# Editing a nanobody against Enhancer of rudimentary homolog

The target is Enhancer of rudimentary homolog from Cyanidiaceae.

Target sequence: MTHTVLLLQTGASKNTRTYFDYESTPEMVEGVCRLYEQGVRLAQPGQTHIEYDVADLYRFVDQLPDCGVLTYDTEARMYRPHNKQWLKEQCYRHLKAKAK

Starting nanobody, numbered sequentially along the chain: QVQLQESGGGLVQAGGSLRLSCVASGRPVNKYAIVWFRQAPGKERKFVAAIALIFESYAESVKGRFTISRDNAKNTVHLQMNSLKPEDTAVYYCHSEDLRSGPEYWGKGTQVTVSS

This is the structural model for those sequences.
Amino acid sequence: MTHTVLLLQTGASKNTRTYFDYESTPEMVEGVCRLYEQGVRLAQPGQTHIEYDVADLYRFVDQLPDCGVLTYDTEARMYRPHNKQWLKEQCYRHLKAKAK
Amino acid sequence: QVQLQESGGGLVQAGGSLRLSCVASGRPVNKYAIVWFRQAPGKERKFVAAIALIFESYAESVKGRFTISRDNAKNTVHLQMNSLKPEDTAVYYCHSEDLRSGPEYWGKGTQVTVSS
């Protein structure tokens, strides 16, 4: 598995930039789901269960002023950058695999 | 190690405004959830407003009157309280939660008193 870094900008100012790192890309995608779930929970007080689909997750990612992903390539010994569209594709595959 | 410090409370007449601040040391406010709660005398602590990532939320009783915001350069979250009412009288607490399942922290609170 490959070390993966999620880069986020959460507001208009560049000082809202932050990151989360994970031991693998599947863990990073699960992490995105958890960040979304916790954000919704805090934004909708009184709810204990959150139901969502890939369209909801796409809207979350699209609402971010900026985001990106770095994945470590052990053969090249470098991190490879990925954009928002790549992240959305990973989220789709992740949620599709968990259906059923 | 993580400390939350509220300020900006005081006495104000109905219809007035106050701006509360919560300074977080040891915890970046843009990476964690910051929540304002209030507790009136003899009552339970109640949710007021929250900010987490791109999310903001408000209790119905304060929507349109209160605004939560972050100043990441000062690692501070603000609660702008406009059109204050006597029922807004309470001790206001700043609360911090880890978005990835970590410890939570509370400030000591700041008193807001709204006179009629």

Every structure and outcome here is computed rather than measured, with each effect judged by comparing predicted interfaces.

## Trial 1: Ile54Val and Leu99Met

Q: What do Ile54Val in CDR2 and Leu99Met in CDR3 do together?

A: The variant is expected to be a much weaker binder. In the starting design, Ile54 rests against target Thr10, Phe60 and Gln63, and Leu99 against target Leu35. Valine is shorter and methionine more flexible, so either might loosen the fit, but the variant has no reliable pose to show which.

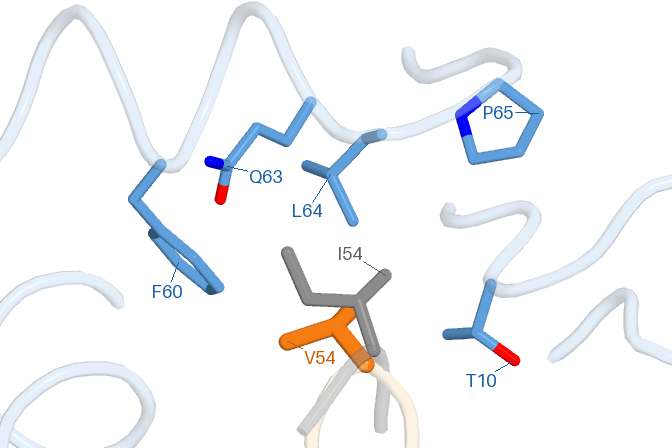
Ile54Val laid onto the earlier pose near target Thr10, Phe60 and Gln63, with the old side chain gray, the new one orange and target residues blue. The close-ups each come from a single predicted structure, whose polar contacts are dashed; a bond that most other predictions lack is treated as absent in the text.

## Trial 2: Lys31Leu

Q: How does Lys31Leu in CDR1 fare?

A: It is expected to be a weaker binder. Lys31 hydrogen-bonds to the backbone of target Tyr19 and lies against target Phe20. Leucine's side chain cannot hydrogen-bond, which may explain the loss, though its placement is uncertain.

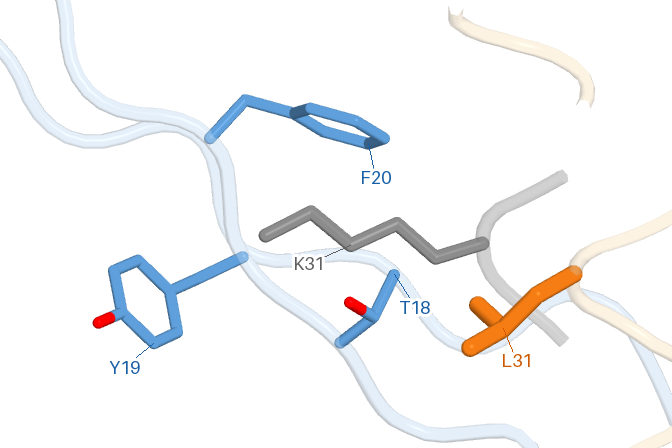
Lys31Leu beside target Thr18, Tyr19 and Phe20.

## Trial 3: Glu97Ile and Leu99Lys

Q: What follows from pairing Glu97Ile with Leu99Lys in CDR3?

A: A much weaker binder is expected. Glu97 forms a salt bridge with target Arg41, which isoleucine cannot make, and Lys99 would bring a charge where leucine meets the target's nonpolar Leu35. Either could be costly, and no dependable pose emerges.

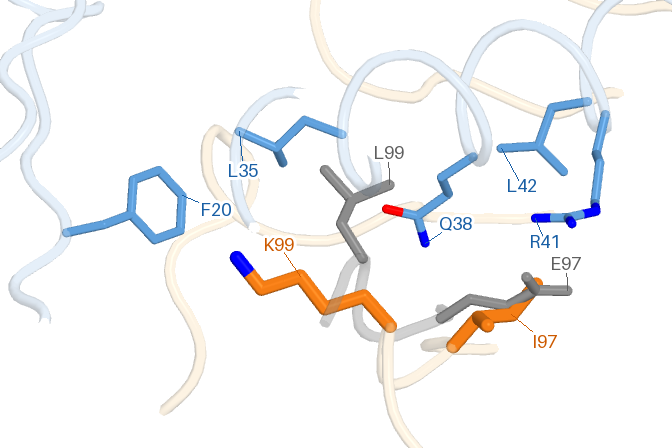
Glu97Ile and Leu99Lys near target Leu35, Gln38 and Arg41.

## Trial 4: Ala33Pro and Phe55Tyr

Q: What happens with Ala33Pro in CDR1 and Phe55Tyr in CDR2?

A: This pair is expected to make a far weaker binder. Ala33 touches target Leu42, while Phe55 lies across target Tyr36, Gly39, Val40 and Phe60. Proline restricts the backbone and tyrosine adds a polar hydroxyl, but the complex is too uncertain to separate their effects.

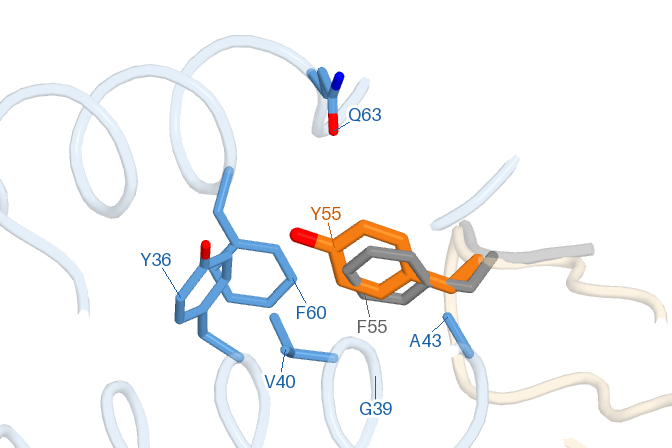
Phe55Tyr among target Tyr36, Gly39, Val40 and Phe60.

## Trial 5: Ser57Phe

Q: What is the effect of Ser57Phe in CDR2?

A: The result is expected to be a weaker binder. Ser57 hydrogen-bonds to the backbone of target Leu42 and sits against target Ala43. A phenyl ring may be too bulky this close to the helix, although there is no trustworthy pose to confirm it.

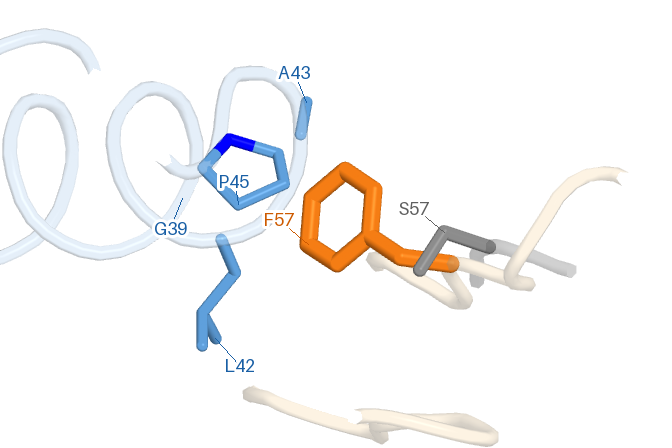
Ser57Phe next to target Leu42, Ala43 and Pro45.

## Trial 6: Lys31Gly

Q: Where does Lys31Gly in CDR1 leave the design?

A: It leaves a design expected to be a weaker binder. Glycine loses the hydrogen bond to target Tyr19 and only grazes target Phe20, while binder Phe55 slips off target Tyr36. Taken with Lys31Leu, this suggests the site suits a long side chain with a polar tip.

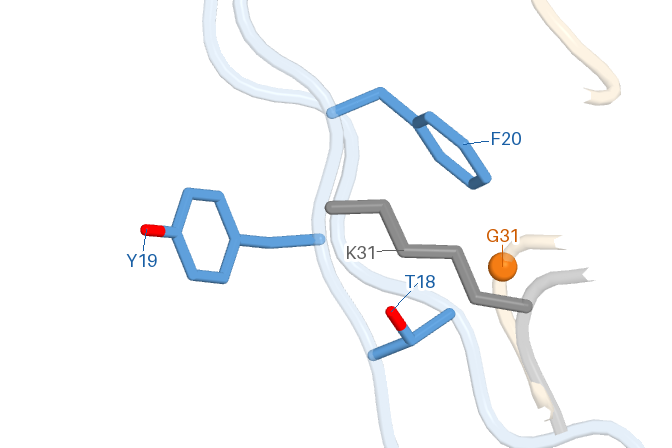
Lys31Gly alongside target Tyr19 and Phe20.

## Trial 7: Leu53Glu

Q: How does the design respond to Leu53Glu in CDR2?

A: It is expected to become a much weaker binder. Leu53 nestles against target Thr10 and Leu35. The variant cannot be placed with confidence, but burying a carboxylate on this largely nonpolar patch would probably cost it favorable contact with water.

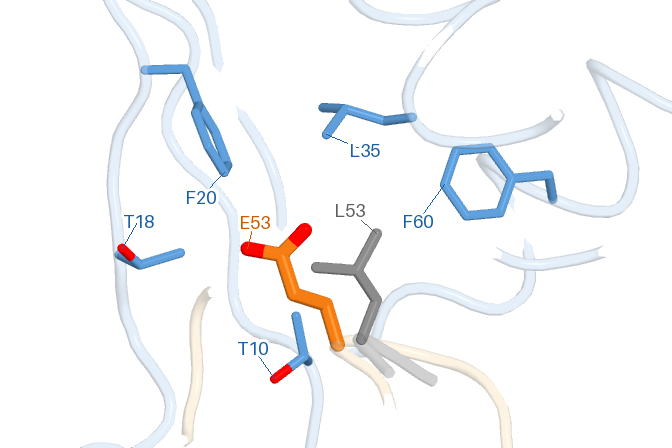
Leu53Glu laid onto the earlier pose near target Thr10, Phe20 and Leu35.

## Trial 8: Arg100Ile

Q: What does Arg100Ile do in CDR3?

A: The prediction is a weaker binder. Arg100 leans on target Phe20, next to the acidic Asp21. Isoleucine gives up both reach and positive charge, and either could matter, though the new contacts are unresolved.

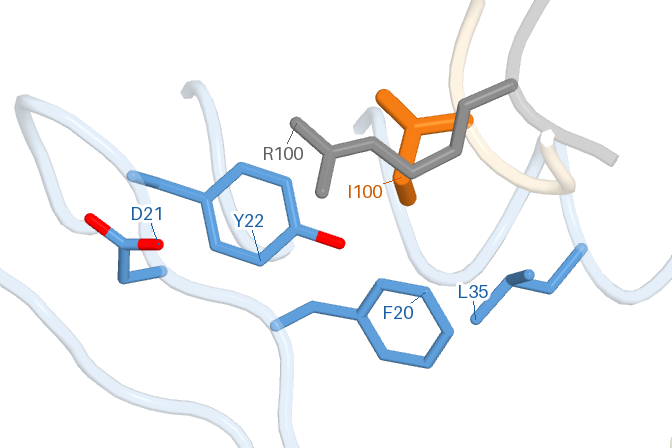
Arg100Ile near target Phe20, Asp21 and Tyr22.

## Trial 9: Ile54Leu

Q: What comes of Ile54Leu in CDR2?

A: This variant is expected to be a weaker binder. Leucine keeps isoleucine's contacts with target Thr10, Phe60 and Gln63 and also reaches target Leu64, so the contacts do not explain the drop. Isoleucine's branching close to the backbone may suit the loop better.

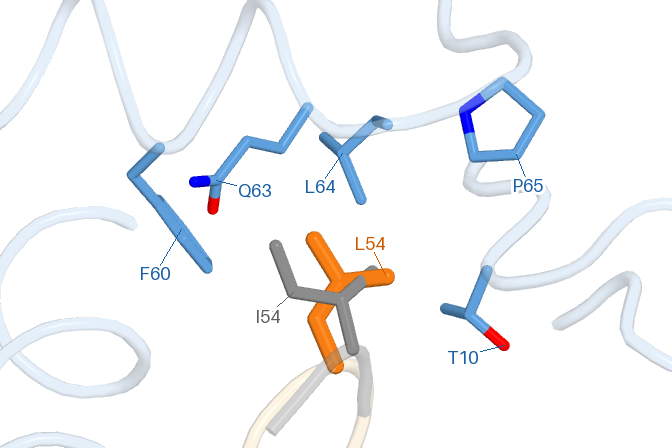
Ile54Leu against target Thr10, Phe60, Gln63 and Leu64.

## Trial 10: Ile54Leu and Arg100Leu

Q: And if Ile54Leu in CDR2 comes with Arg100Leu in CDR3?

A: A far weaker binder is expected. No reliable pose shows whether the contacts of Ile54 around target Phe60, or of Arg100 with target Phe20, survive. The drop exceeds that of Ile54Leu alone, suggesting that leucine at 100 adds a cost, as isoleucine did.

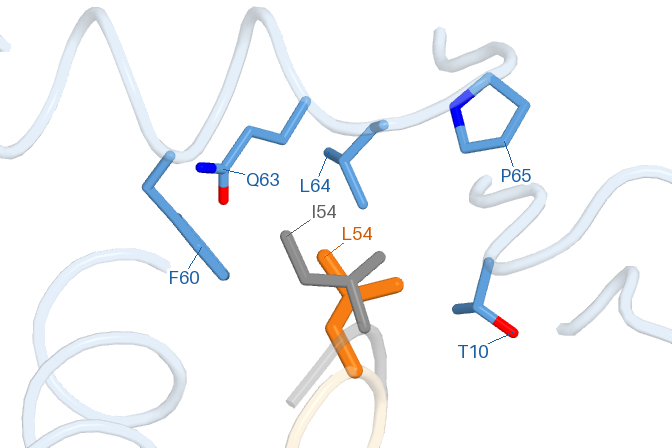
Ile54Leu near target Thr10, Phe60 and Gln63.

## Trial 11: Arg100Lys

Q: How does Arg100Lys in CDR3 fare?

A: It is expected to be a stronger binder and becomes the running best, replacing the starting design. Where arginine leaned on target Phe20, lysine forms a salt bridge with target Asp21, hydrogen-bonds to its backbone and lies against target Tyr22. Its slimmer charged tip seems to suit this strand, enough to outweigh binder Phe55 losing touch with target Tyr36.

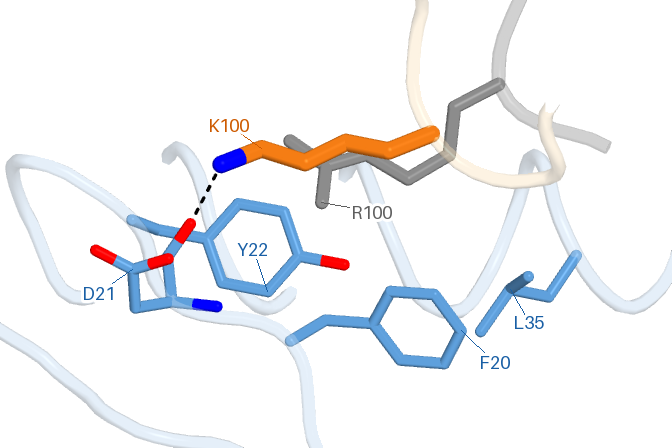
Arg100Lys beside target Phe20, Asp21 and Tyr22.

## Trial 12: Ser57Thr

Q: What is the effect of Ser57Thr in CDR2?

A: The variant is expected to bind about as well as the running best, so Ser57 stays. Threonine loses the hydrogen bond to target Leu42's backbone, but rests against both Leu42 and Ala43. The added packing may offset the lost bond, suggesting room for a methyl group where a ring fared poorly.

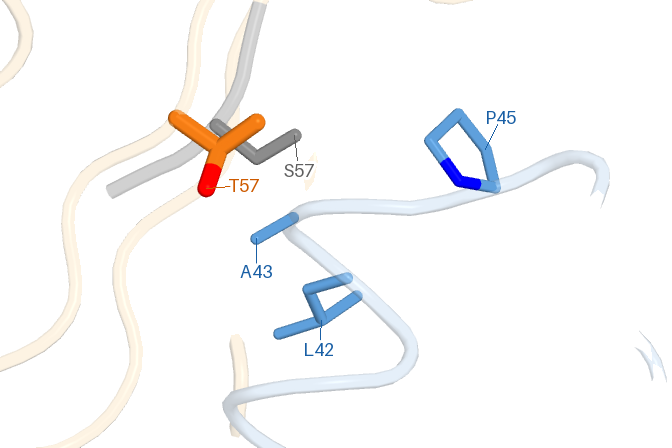
Ser57Thr next to target Leu42 and Ala43.

## Trial 13: Ala52Met

Q: What does Ala52Met do in CDR2?

A: It yields what is expected to be a stronger binder, and joins Arg100Lys in the running best. Alanine only brushes target Leu42, whereas methionine stretches along target Leu35, Gln38, Gly39 and Leu42. Its flexible, nonpolar chain probably fills the space that tiny Gly39 leaves on the helix. Meanwhile binder Lys100 gains contact with target Phe20 and loses its salt bridge to Asp21.

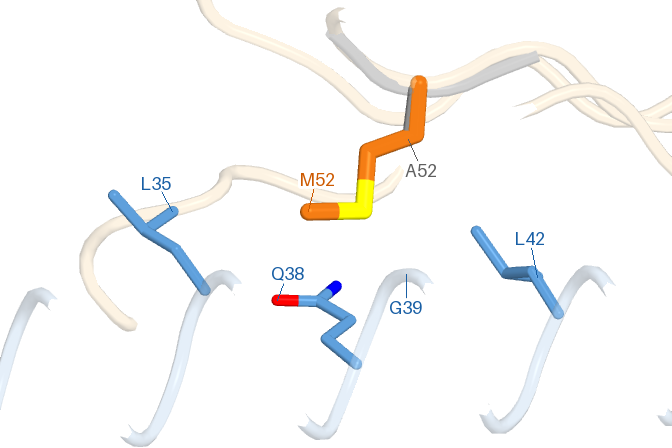
Ala52Met along target Leu35, Gln38, Gly39 and Leu42.

## Trial 14: Phe55Tyr

Q: What comes of Phe55Tyr in CDR2 on its own?

A: A weaker binder than the running best is expected. Both rings touch target Gly39 and Phe60, but with tyrosine, binder Ser57 loses contact with target Ala43. The hydroxyl finds no hydrogen-bond partner on the target and may sit awkwardly on this nonpolar surface.

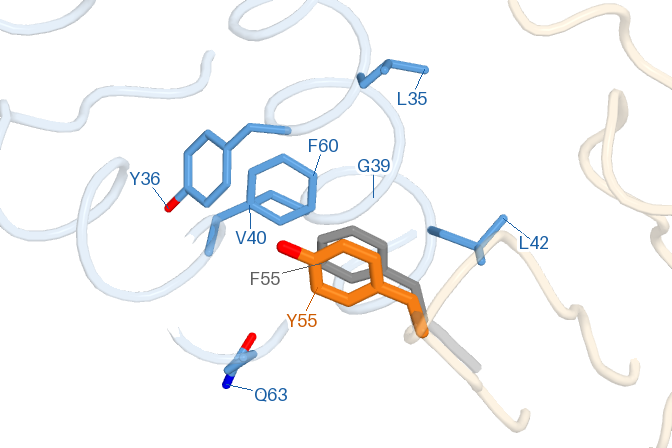
Phe55Tyr near target Tyr36, Gly39 and Phe60.

## Trial 15: Asn30Tyr and Asp98Leu

Q: What happens with Asn30Tyr in CDR1 and Asp98Leu in CDR3?

A: Together they are expected to give a much weaker binder. Tyr30 trades asparagine's hydrogen bond to the backbone of target Arg17 for packing against target Thr18. Position 98 skims target Gln38 either way, and binder Lys100 comes away from target Phe20. The lost bond is a plausible cause, but neither edit is tested alone.

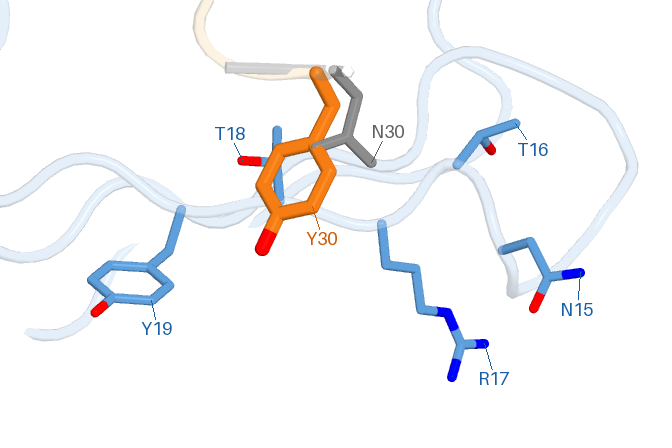
Asn30Tyr beside target Asn15, Arg17 and Thr18.

## Trial 16: Phe55Trp and Glu97Lys

Q: What follows from pairing Phe55Trp in CDR2 with Glu97Lys in CDR3?

A: The variant is expected to be a stronger binder, and both edits enter the running best. Tryptophan keeps target Gly39 and Phe60 and also reaches Tyr36. Glu97 by now only grazes target Gln38, and Lys97 makes no lasting contact.

Elsewhere, binder Asn30 settles against target Thr18, and binder Leu99 hydrogen-bonds through its backbone to target Gln38. Binder Phe47, Met52 and Ser57 lose their packing with target Pro45, Leu42 and Ala43, respectively. The broader ring may cover the helix better, but the charge reversal could also contribute, so neither edit can take the credit.

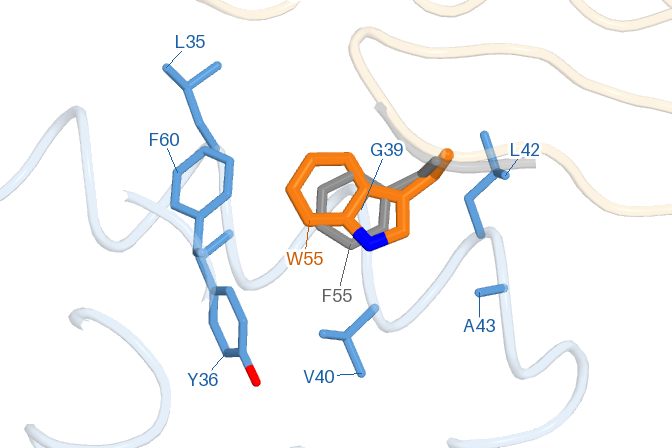
Phe55Trp among target Tyr36, Gly39 and Phe60.

## Trial 17: Ile54Pro

Q: How does the design respond to Ile54Pro in CDR2?

A: It is expected to be a far weaker binder, so Ile54 stays. Proline has less reach toward target Thr10, Phe60 and Gln63, and it may distort the loop that carries the neighboring binder contacts. With no dependable pose, that remains an inference.

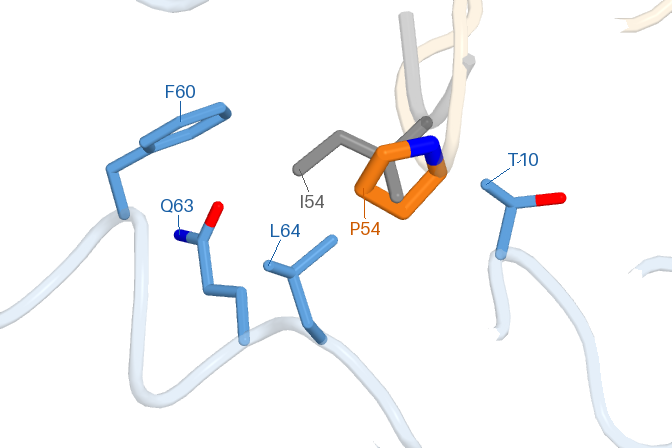
Ile54Pro near target Thr10, Phe60 and Gln63.

## The overall best design

The best design comes from trial 16 and carries Ala52Met, Phe55Trp, Glu97Lys and Arg100Lys. It is expected to be a much stronger binder than the starting nanobody, and its interface is predicted with confidence.

Final sequence: QVQLQESGGGLVQAGGSLRLSCVASGRPVNKYAIVWFRQAPGKERKFVAAIMLIWESYAESVKGRFTISRDNAKNTVHLQMNSLKPEDTAVYYCHSKDLKSGPEYWGKGTQVTVSS

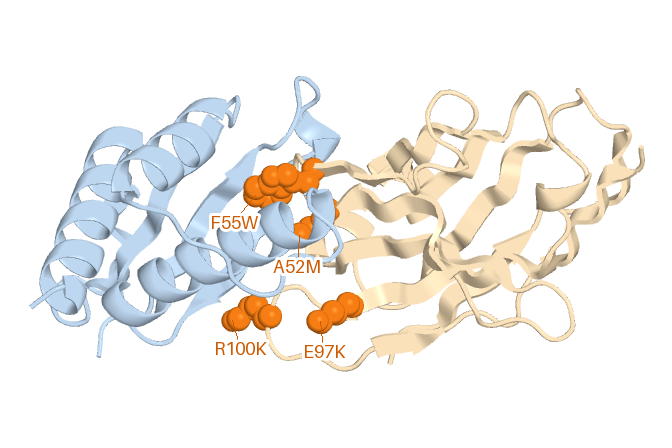
The whole final complex, with the target pale blue, the binder pale orange and the side chains that differ from the start as orange spheres.

## What this target wants from a binder

The predictions favor a nonpolar CDR2 that fits the target's helices closely. Binder Met52 runs along target Leu35, Gln38 and Gly39, Leu53 meets Thr10 and Leu35, and Ile54 meets Thr10, Phe60 and Gln63. Position 55 suits a large aromatic over target Tyr36, Gly39 and Phe60, with tryptophan supported only alongside Glu97Lys. Position 57 suits a small serine or threonine beside target Leu42.

Along target residues 15 to 22, the predictions favor polar side chains that can hydrogen-bond to the backbone. Binder Asn72 in the framework pairs with target Asn15, Asn30 with Arg17, Lys31 with Tyr19, and Lys100 with Asp21. Binder Leu99 links the two regions, touching target Phe20 and Leu35. The starting salt bridge from binder position 97 to target Arg41 appears dispensable.

The predictions disfavor glutamate at binder position 53, leucine or proline at 54, tyrosine at 55 and a bulky ring at 57. They also argue against leucine or glycine at 31, and against branched nonpolar side chains at 100.